# Substitutions in a minibinder against a Lokiarchaeota CopG domain protein

The target is a ribbon-helix-helix CopG domain-containing protein from Candidatus Lokiarchaeota, and its designed partner is a 66-residue minibinder.

Target sequence: MTPSNSSEENEKKKPKMDRVTVSLDEFDYKVISKMAKNRNIGLSEATRIVIHNWIETNPDILRTNYGVNIKELTEEIALASMIDSMNEIINKLPQIFQLVDDISLIDLADHLEINVKAVKHLFFTQGEKITKLGMNLKFKGDRIYKLNPR

Starting binder: SEAAQLLLNYAASAFGSFRPGDLTEEEFEADYLDIADTFADVFPGEVTQEEYDEIYEQLKADFFNQ

Structure prediction before any mutation:
Amino acid sequence: MTPSNSSEENEKKKPKMDRVTVSLDEFDYKVISKMAKNRNIGLSEATRIVIHNWIETNPDILRTNYGVNIKELTEEIALASMIDSMNEIINKLPQIFQLVDDISLIDLADHLEINVKAVKHLFFTQGEKITKLGMNLKFKGDRIYKLNPR
Amino acid sequence: SEAAQLLLNYAASAFGSFRPGDLTEEEFEADYLDIADTFADVFPGEVTQEEYDEIYEQLKADFFNQ
Repeated sequence: MTPSNSSEENEKKKPKMDRVTVSLDEFDYKVISKMAKNRNIGLSEATRIVIHNWIETNPDILRTNYGVNIKELTEEIALASMIDSMNEIINKLPQIFQLVDDISLIDLADHLEINVKAVKHLFFTQGEKITKLGMNLKFKGDRIYKLNPR
Repeated sequence: SEAAQLLLNYAASAFGSFRPGDLTEEEFEADYLDIADTFADVFPGEVTQEEYDEIYEQLKADFFNQ
């Protein structure tokens, strides 16, 4: 019996933790169990610490040997989180552009509490919603400008 | 493609804010390339070079032949 967590993720999103079942050989199990005991934590938490530490300390191995770029993955996760709250983010724009006619991408991203790539994604995908709020916003270089309609 | 349509919609709106005399052909091309480079950063591999070129020529024709 091996439940598939991937089908649950397609239908029901869990915001905290995903679950993976692994079998450990005797040595690995005893090492992790002793770590857990000595630190007064659960076996699951001790295992998460080891996995996290390996990921943090081996970015080159992940990239070179396994094709995993941690920087890109971090940005992709942040972008997905932004899409989930997209309407809330768009509704902040009028307040910002009542006060200024232009703003840097970095400063706008800080105000919106999302990364710069997510700001760019927003402007390419949500132009109709932004226009319906009465604003004609376009980027040029590293800034967003409020343009007058013709 | 869907991505190409997003690019076209955004760029058409951006250039719609200008009159034809506001930009030289060189400035128009530079602005389009900036838009296209920014788009490619967000949507890598989703628009072919042929699509970028077709969109550019359509936008240029619409902008300068008015």

The target's site has a helical part, where F123 and F124 lie among K117, K120, H121 and T125, and a strand running through K138, F139 and K140. Loop residues N136, G141 and L147 complete it. The binder meets this aromatic, lysine-rich surface with its first and second helices and an adjoining loop.

Nothing here is measured in a lab: structures and outcomes alike are computed predictions.

## Trial 1: F39->W

F39->W, when placed in the starting design, shifts predicted binding sharply for the worse. The binder's F39, in helix 2, rests against target F124. With tryptophan there, the complex cannot be modelled reliably, perhaps because the larger ring does not fit. The starting design stays.

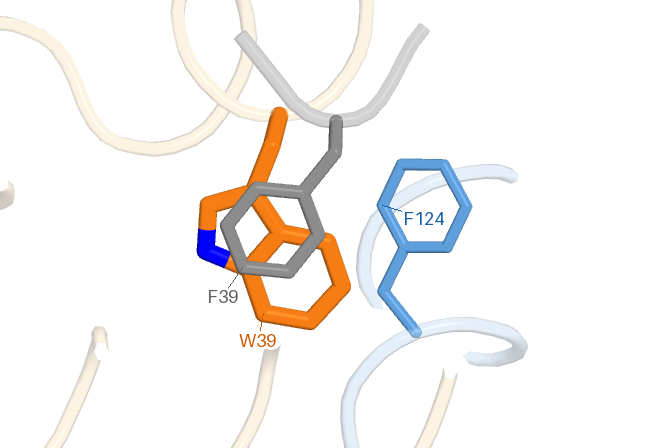
F39->W beside target F124, with the old side chain in gray, the new one in orange and the target in blue. Throughout, dashed lines are the polar contacts of just the one model drawn; the description keeps to bonds found in a majority of the models.

## Trial 2: Y10->L + S17->D + F39->L

The Y10->L + S17->D + F39->L variant's affinity is estimated to be far lower than that of the best design so far. In helix 1, binder Y10 lies against target F123, F124, K138 and F139 and hydrogen-bonds to the F139 backbone. Binder S17 hydrogen-bonds to target N136 and touches L147, while binder F39 meets F124. The variant has no dependable placement, and this trial cannot apportion the blame.

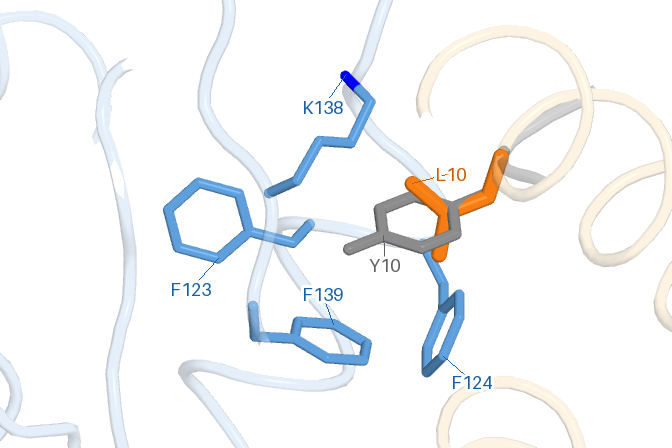
Y10->L laid onto the earlier design's pose, with target F123, F124, K138 and F139.

## Trial 3: Y10->S + F18->Y + R19->E

Y10->S + F18->Y + R19->E is predicted to impair binding. Of the tyrosine's target partners, serine keeps only F124. In the binder's loop, the new Y18 touches and hydrogen-bonds to target K138, while position 19 makes no lasting contact before or after.

Elsewhere, binder D31 gains a salt bridge to K138 and I35 reaches F124, but binder S13 loses its bond to K138 and V42 leaves F124. The new contacts apparently fail to make up for the old.

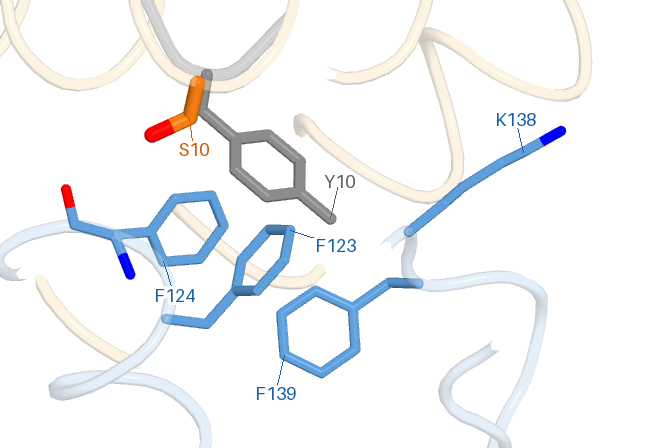
Y10->S with target F123, F124, K138 and F139.

## Trial 4: R19->E

The short version for R19->E: likely no change in predicted binding. Neither side chain at this binder loop position holds a contact with the target, which may be why reversing the charge matters so little. The loss in trial 3 therefore probably comes from its other substitutions. R19 is retained.

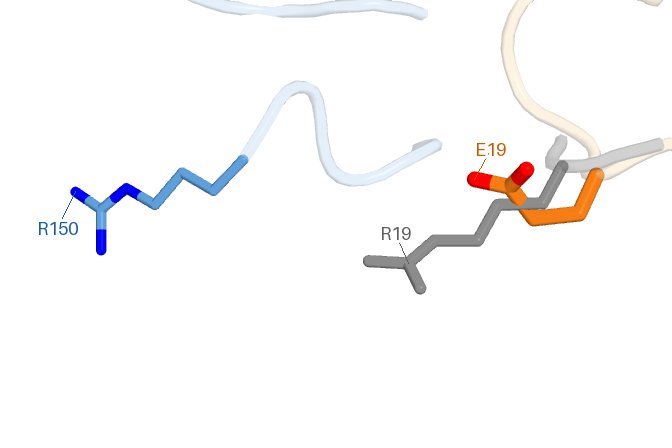
R19->E with target R150.

## Trial 5: Y10->G

Y10->G, when placed in the best design so far, shifts predicted binding unfavorably. Glycine only grazes target F123 and F124, and the hydrogen bond to F139 disappears. Binder D31, I35, S13 and V42 gain and lose contacts as in trial 3, and binder F18 now leans on target K138. This single substitution suggests that the tyrosine is worth more than the rearrangement recovers.

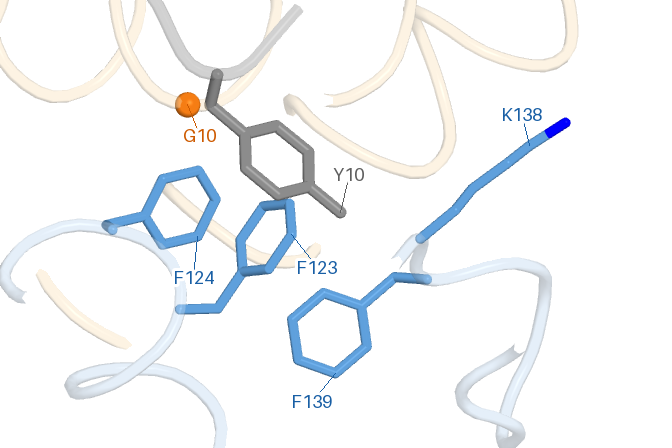
Y10->G with target F123, F124, K138 and F139.

## Trial 6: Y10->L + F39->Q

The Y10->L + F39->Q variant's computed affinity falls far below that of the best design so far. Both substitutions take an aromatic ring away from target F124, and glutamine puts a polar amide in a hydrophobic position. Either could be costly, but there is no trustworthy structure from which to read new contacts.

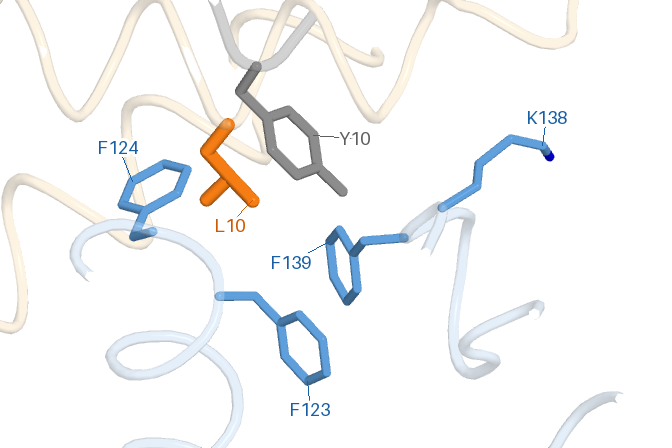
Y10->L with target F123, F124, K138 and F139.

## Trial 7: T38->F + V42->T + F43->H

T38->F + V42->T + F43->H is expected to impair binding severely. In binder helix 2, T38 sits against target K120, F124 and F139, and V42 against K120, H121 and F124. The binder's loop residue F43 covers H121 and F124. The variant cannot be placed with confidence. Crowding at 38 and added polarity at 42 and 43 are plausible causes that remain entangled.

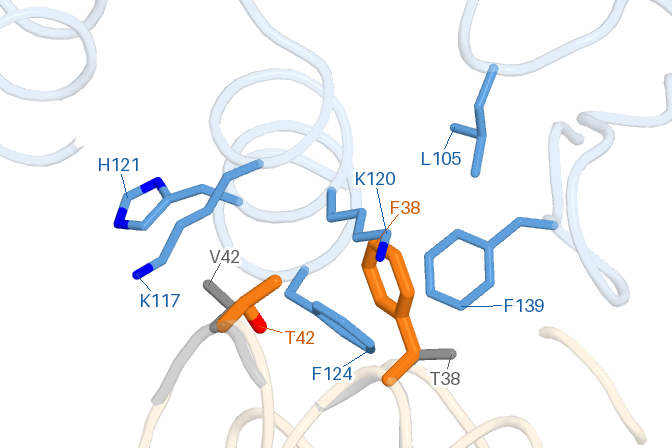
T38->F + V42->T laid onto the earlier design's pose, with target residues including K120, H121, F124 and F139.

## Trial 8: Y10->L

The short version for Y10->L: much worse predicted binding. No reliable bound arrangement emerges, so this substitution alone could account for trials 2 and 6. Like serine and glycine, leucine lacks the ring and the far-reaching hydroxyl that tyrosine presents to the target. The contacts do not explain why it fares worse than those smaller residues.

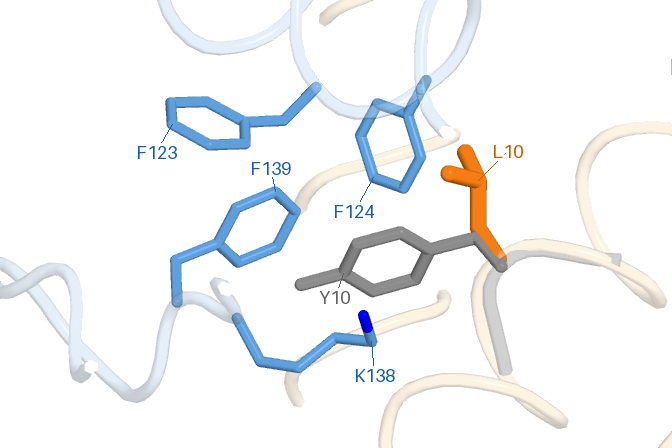
Y10->L laid onto the earlier design's pose, with target F123, F124, K138 and F139.

## Trial 9: S13->D

S13->D, when placed in the best design so far, shifts predicted binding favorably. Serine at this helix 1 position hydrogen-bonds to target K138. Aspartate rests against that lysine and forms salt bridges with both it and target R150. A negative charge seems to suit this positive patch better than a neutral hydroxyl does. D13 is carried forward.

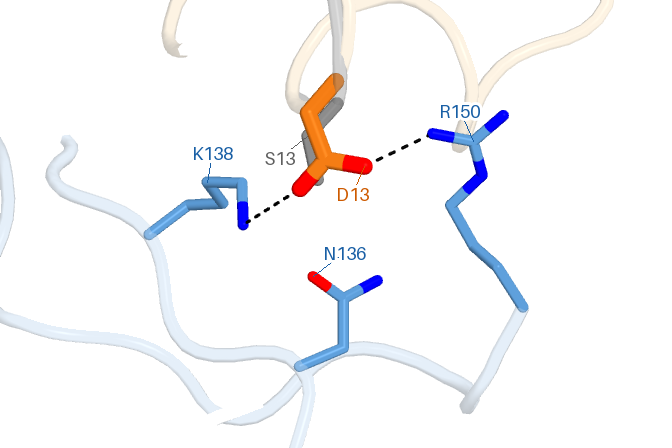
S13->D with target N136, K138 and R150.

## Trial 10: D41->W

The D41->W variant's affinity is estimated to be far lower than that of the best design so far, which now contains D13. Binder D41, in helix 2, forms a salt bridge with target K120. Tryptophan removes the charge and adds bulk, and either change may explain why the variant's position on the target becomes uncertain.

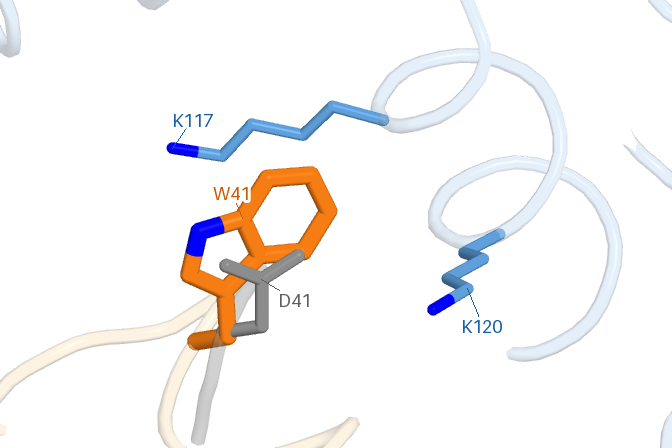
D41->W with target K117 and K120.

## Trial 11: F39->W

F39->W, now alongside D13, is again predicted to impair binding greatly. Phenylalanine's contact with target F124 gives way to a complex too uncertain to interpret. The added salt bridges from helix 1 evidently do not offset what may be an oversized ring in helix 2.

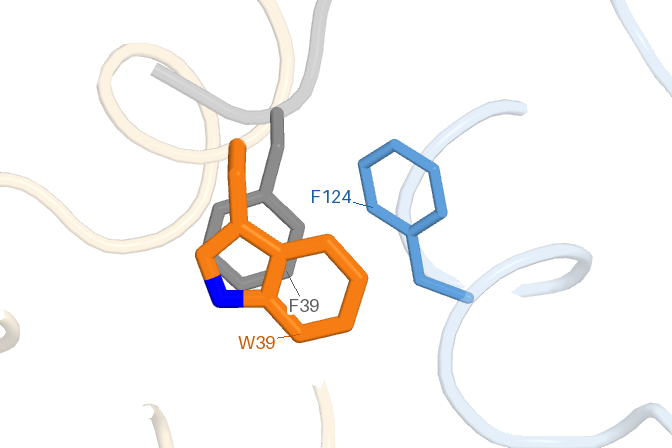
F39->W with target F124.

## Trial 12: Y10->T + F39->S

The short version for Y10->T + F39->S: far weaker binding is expected. Small polar side chains replace binder rings that meet target F124, and no credible pose results. Lost hydrophobic contact and the loss of tyrosine's hydrogen bond are reasonable explanations, though neither substitution is tested alone.

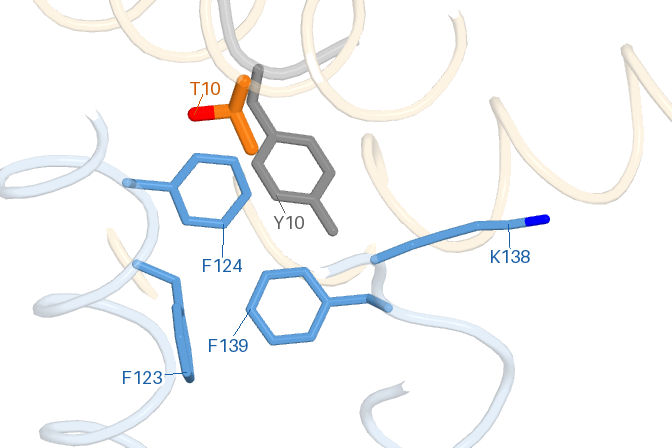
Y10->T with target F123, F124, K138 and F139.

## Trial 13: A12->L + F43->L

A12->L + F43->L, when placed in the best design so far, shifts modelled binding strongly for the worse. Binder A12, in helix 1, only brushes target R150, whereas binder F43 lies against H121 and F124. Without a dependable model of the variant, the cost of extra bulk at 12 cannot be separated from that of losing the ring at 43.

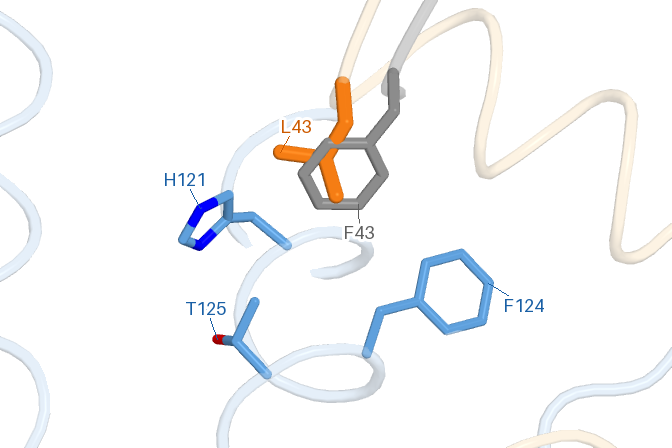
F43->L with target H121, F124 and T125.

## Trial 14: D13->G + V42->K + F43->Y

The D13->G + V42->K + F43->Y variant's predicted affinity is much lower than that of the best design so far. Glycine gives up the charge that pairs with target K138 and R150. Lysine brings a positive charge to where valine touches target K120, H121 and F124, and tyrosine adds a hydroxyl to the neighboring binder ring. Any of these could contribute, and the bound arrangement is unresolved.

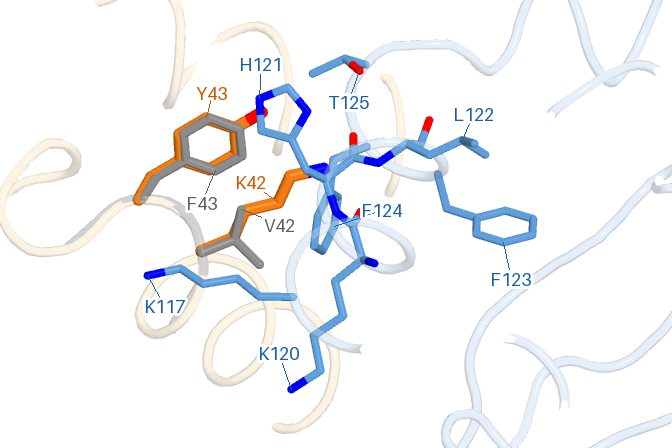
V42->K + F43->Y laid onto the earlier design's pose, with target residues including K120, H121 and F124.

## Trial 15: A14->F + F39->L

A14->F + F39->L is predicted to improve binding. In helix 1, F14 meets target K138 as alanine does, but offers a broader surface. In helix 2, L39 preserves the contact with target F124. Binder D31 gains a salt bridge to target K140, and binder I35 settles against F124 as F43 leaves it.

Neither substitution can take sole credit, but position 39 apparently need not be aromatic in this setting. Both are carried forward with D13.

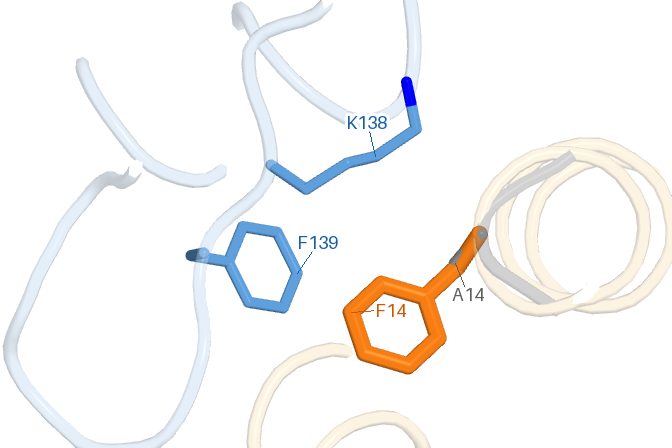
A14->F with target K138 and F139.

## Trial 16: I35->Q + T38->S + D41->E

The short version for I35->Q + T38->S + D41->E: better predicted binding. All lie in binder helix 2. Q35 keeps little of isoleucine's contact with target F124. S38 retains threonine's contacts with target K120, F124 and F139 and adds a hydrogen bond to K120, while the longer E41 preserves the salt bridge to that lysine.

Binder F14 also extends its reach to target K140 and L147. The gain may come from either region, and the substitutions are kept together.

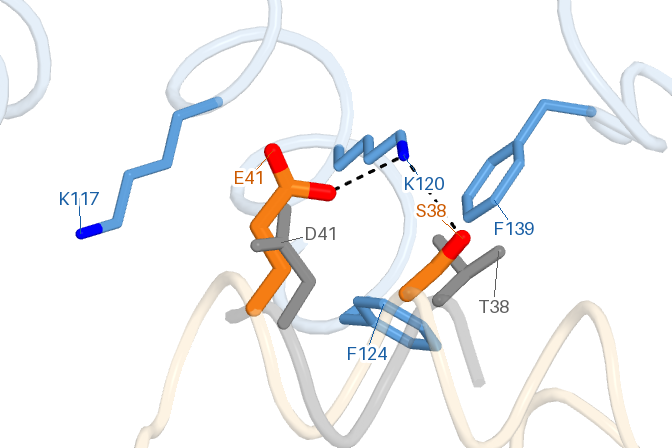
T38->S + D41->E with target K117, K120, F124 and F139.

## The resulting design

The overall best design carries S13->D + A14->F + I35->Q + T38->S + F39->L + D41->E. Its predicted binding is far better than the starting design's, and its interface is modelled with confidence.

Final binder: SEAAQLLLNYAADFFGSFRPGDLTEEEFEADYLDQADSLAEVFPGEVTQEEYDEIYEQLKADFFNQ

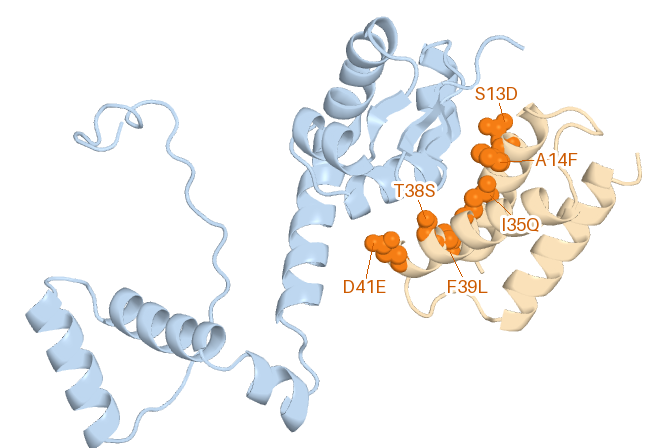
The whole final complex, with the target in pale blue, the binder in pale orange and side chains that differ from the start as orange spheres.

## What this target wants from a binder

The predictions favor a close-fitting hydrophobic center around target F124. Tyrosine is preferred at binder position 10, where it spans the target's helix and strand and hydrogen-bonds to the F139 backbone. Binder L39 and V42 also cover F124, with F43 against target H121 and L6 against T125. Phenylalanine at 14, favored in combination with L39, extends the packing across target K138, K140 and L147.

Around that center, they favor acidic partners for the target's lysines: binder D13 for K138, D31 for K140 and E41 for K120. Only D13 has its benefit isolated, and its bridge to target R150 does not persist in the final model. Small polar side chains add hydrogen bonds, from binder S17 to target N136, D34 to the G141 backbone and S38 to K120.

The predictions disfavor replacing Y10 and putting tryptophan at 39 or 41. Less certainly, because the evidence comes from combined substitutions, they argue against a large ring at 38, a polar or positive residue at 42 and replacing F43. Reversing the charge at 19, which has no steady partner on the target, brings no predicted gain.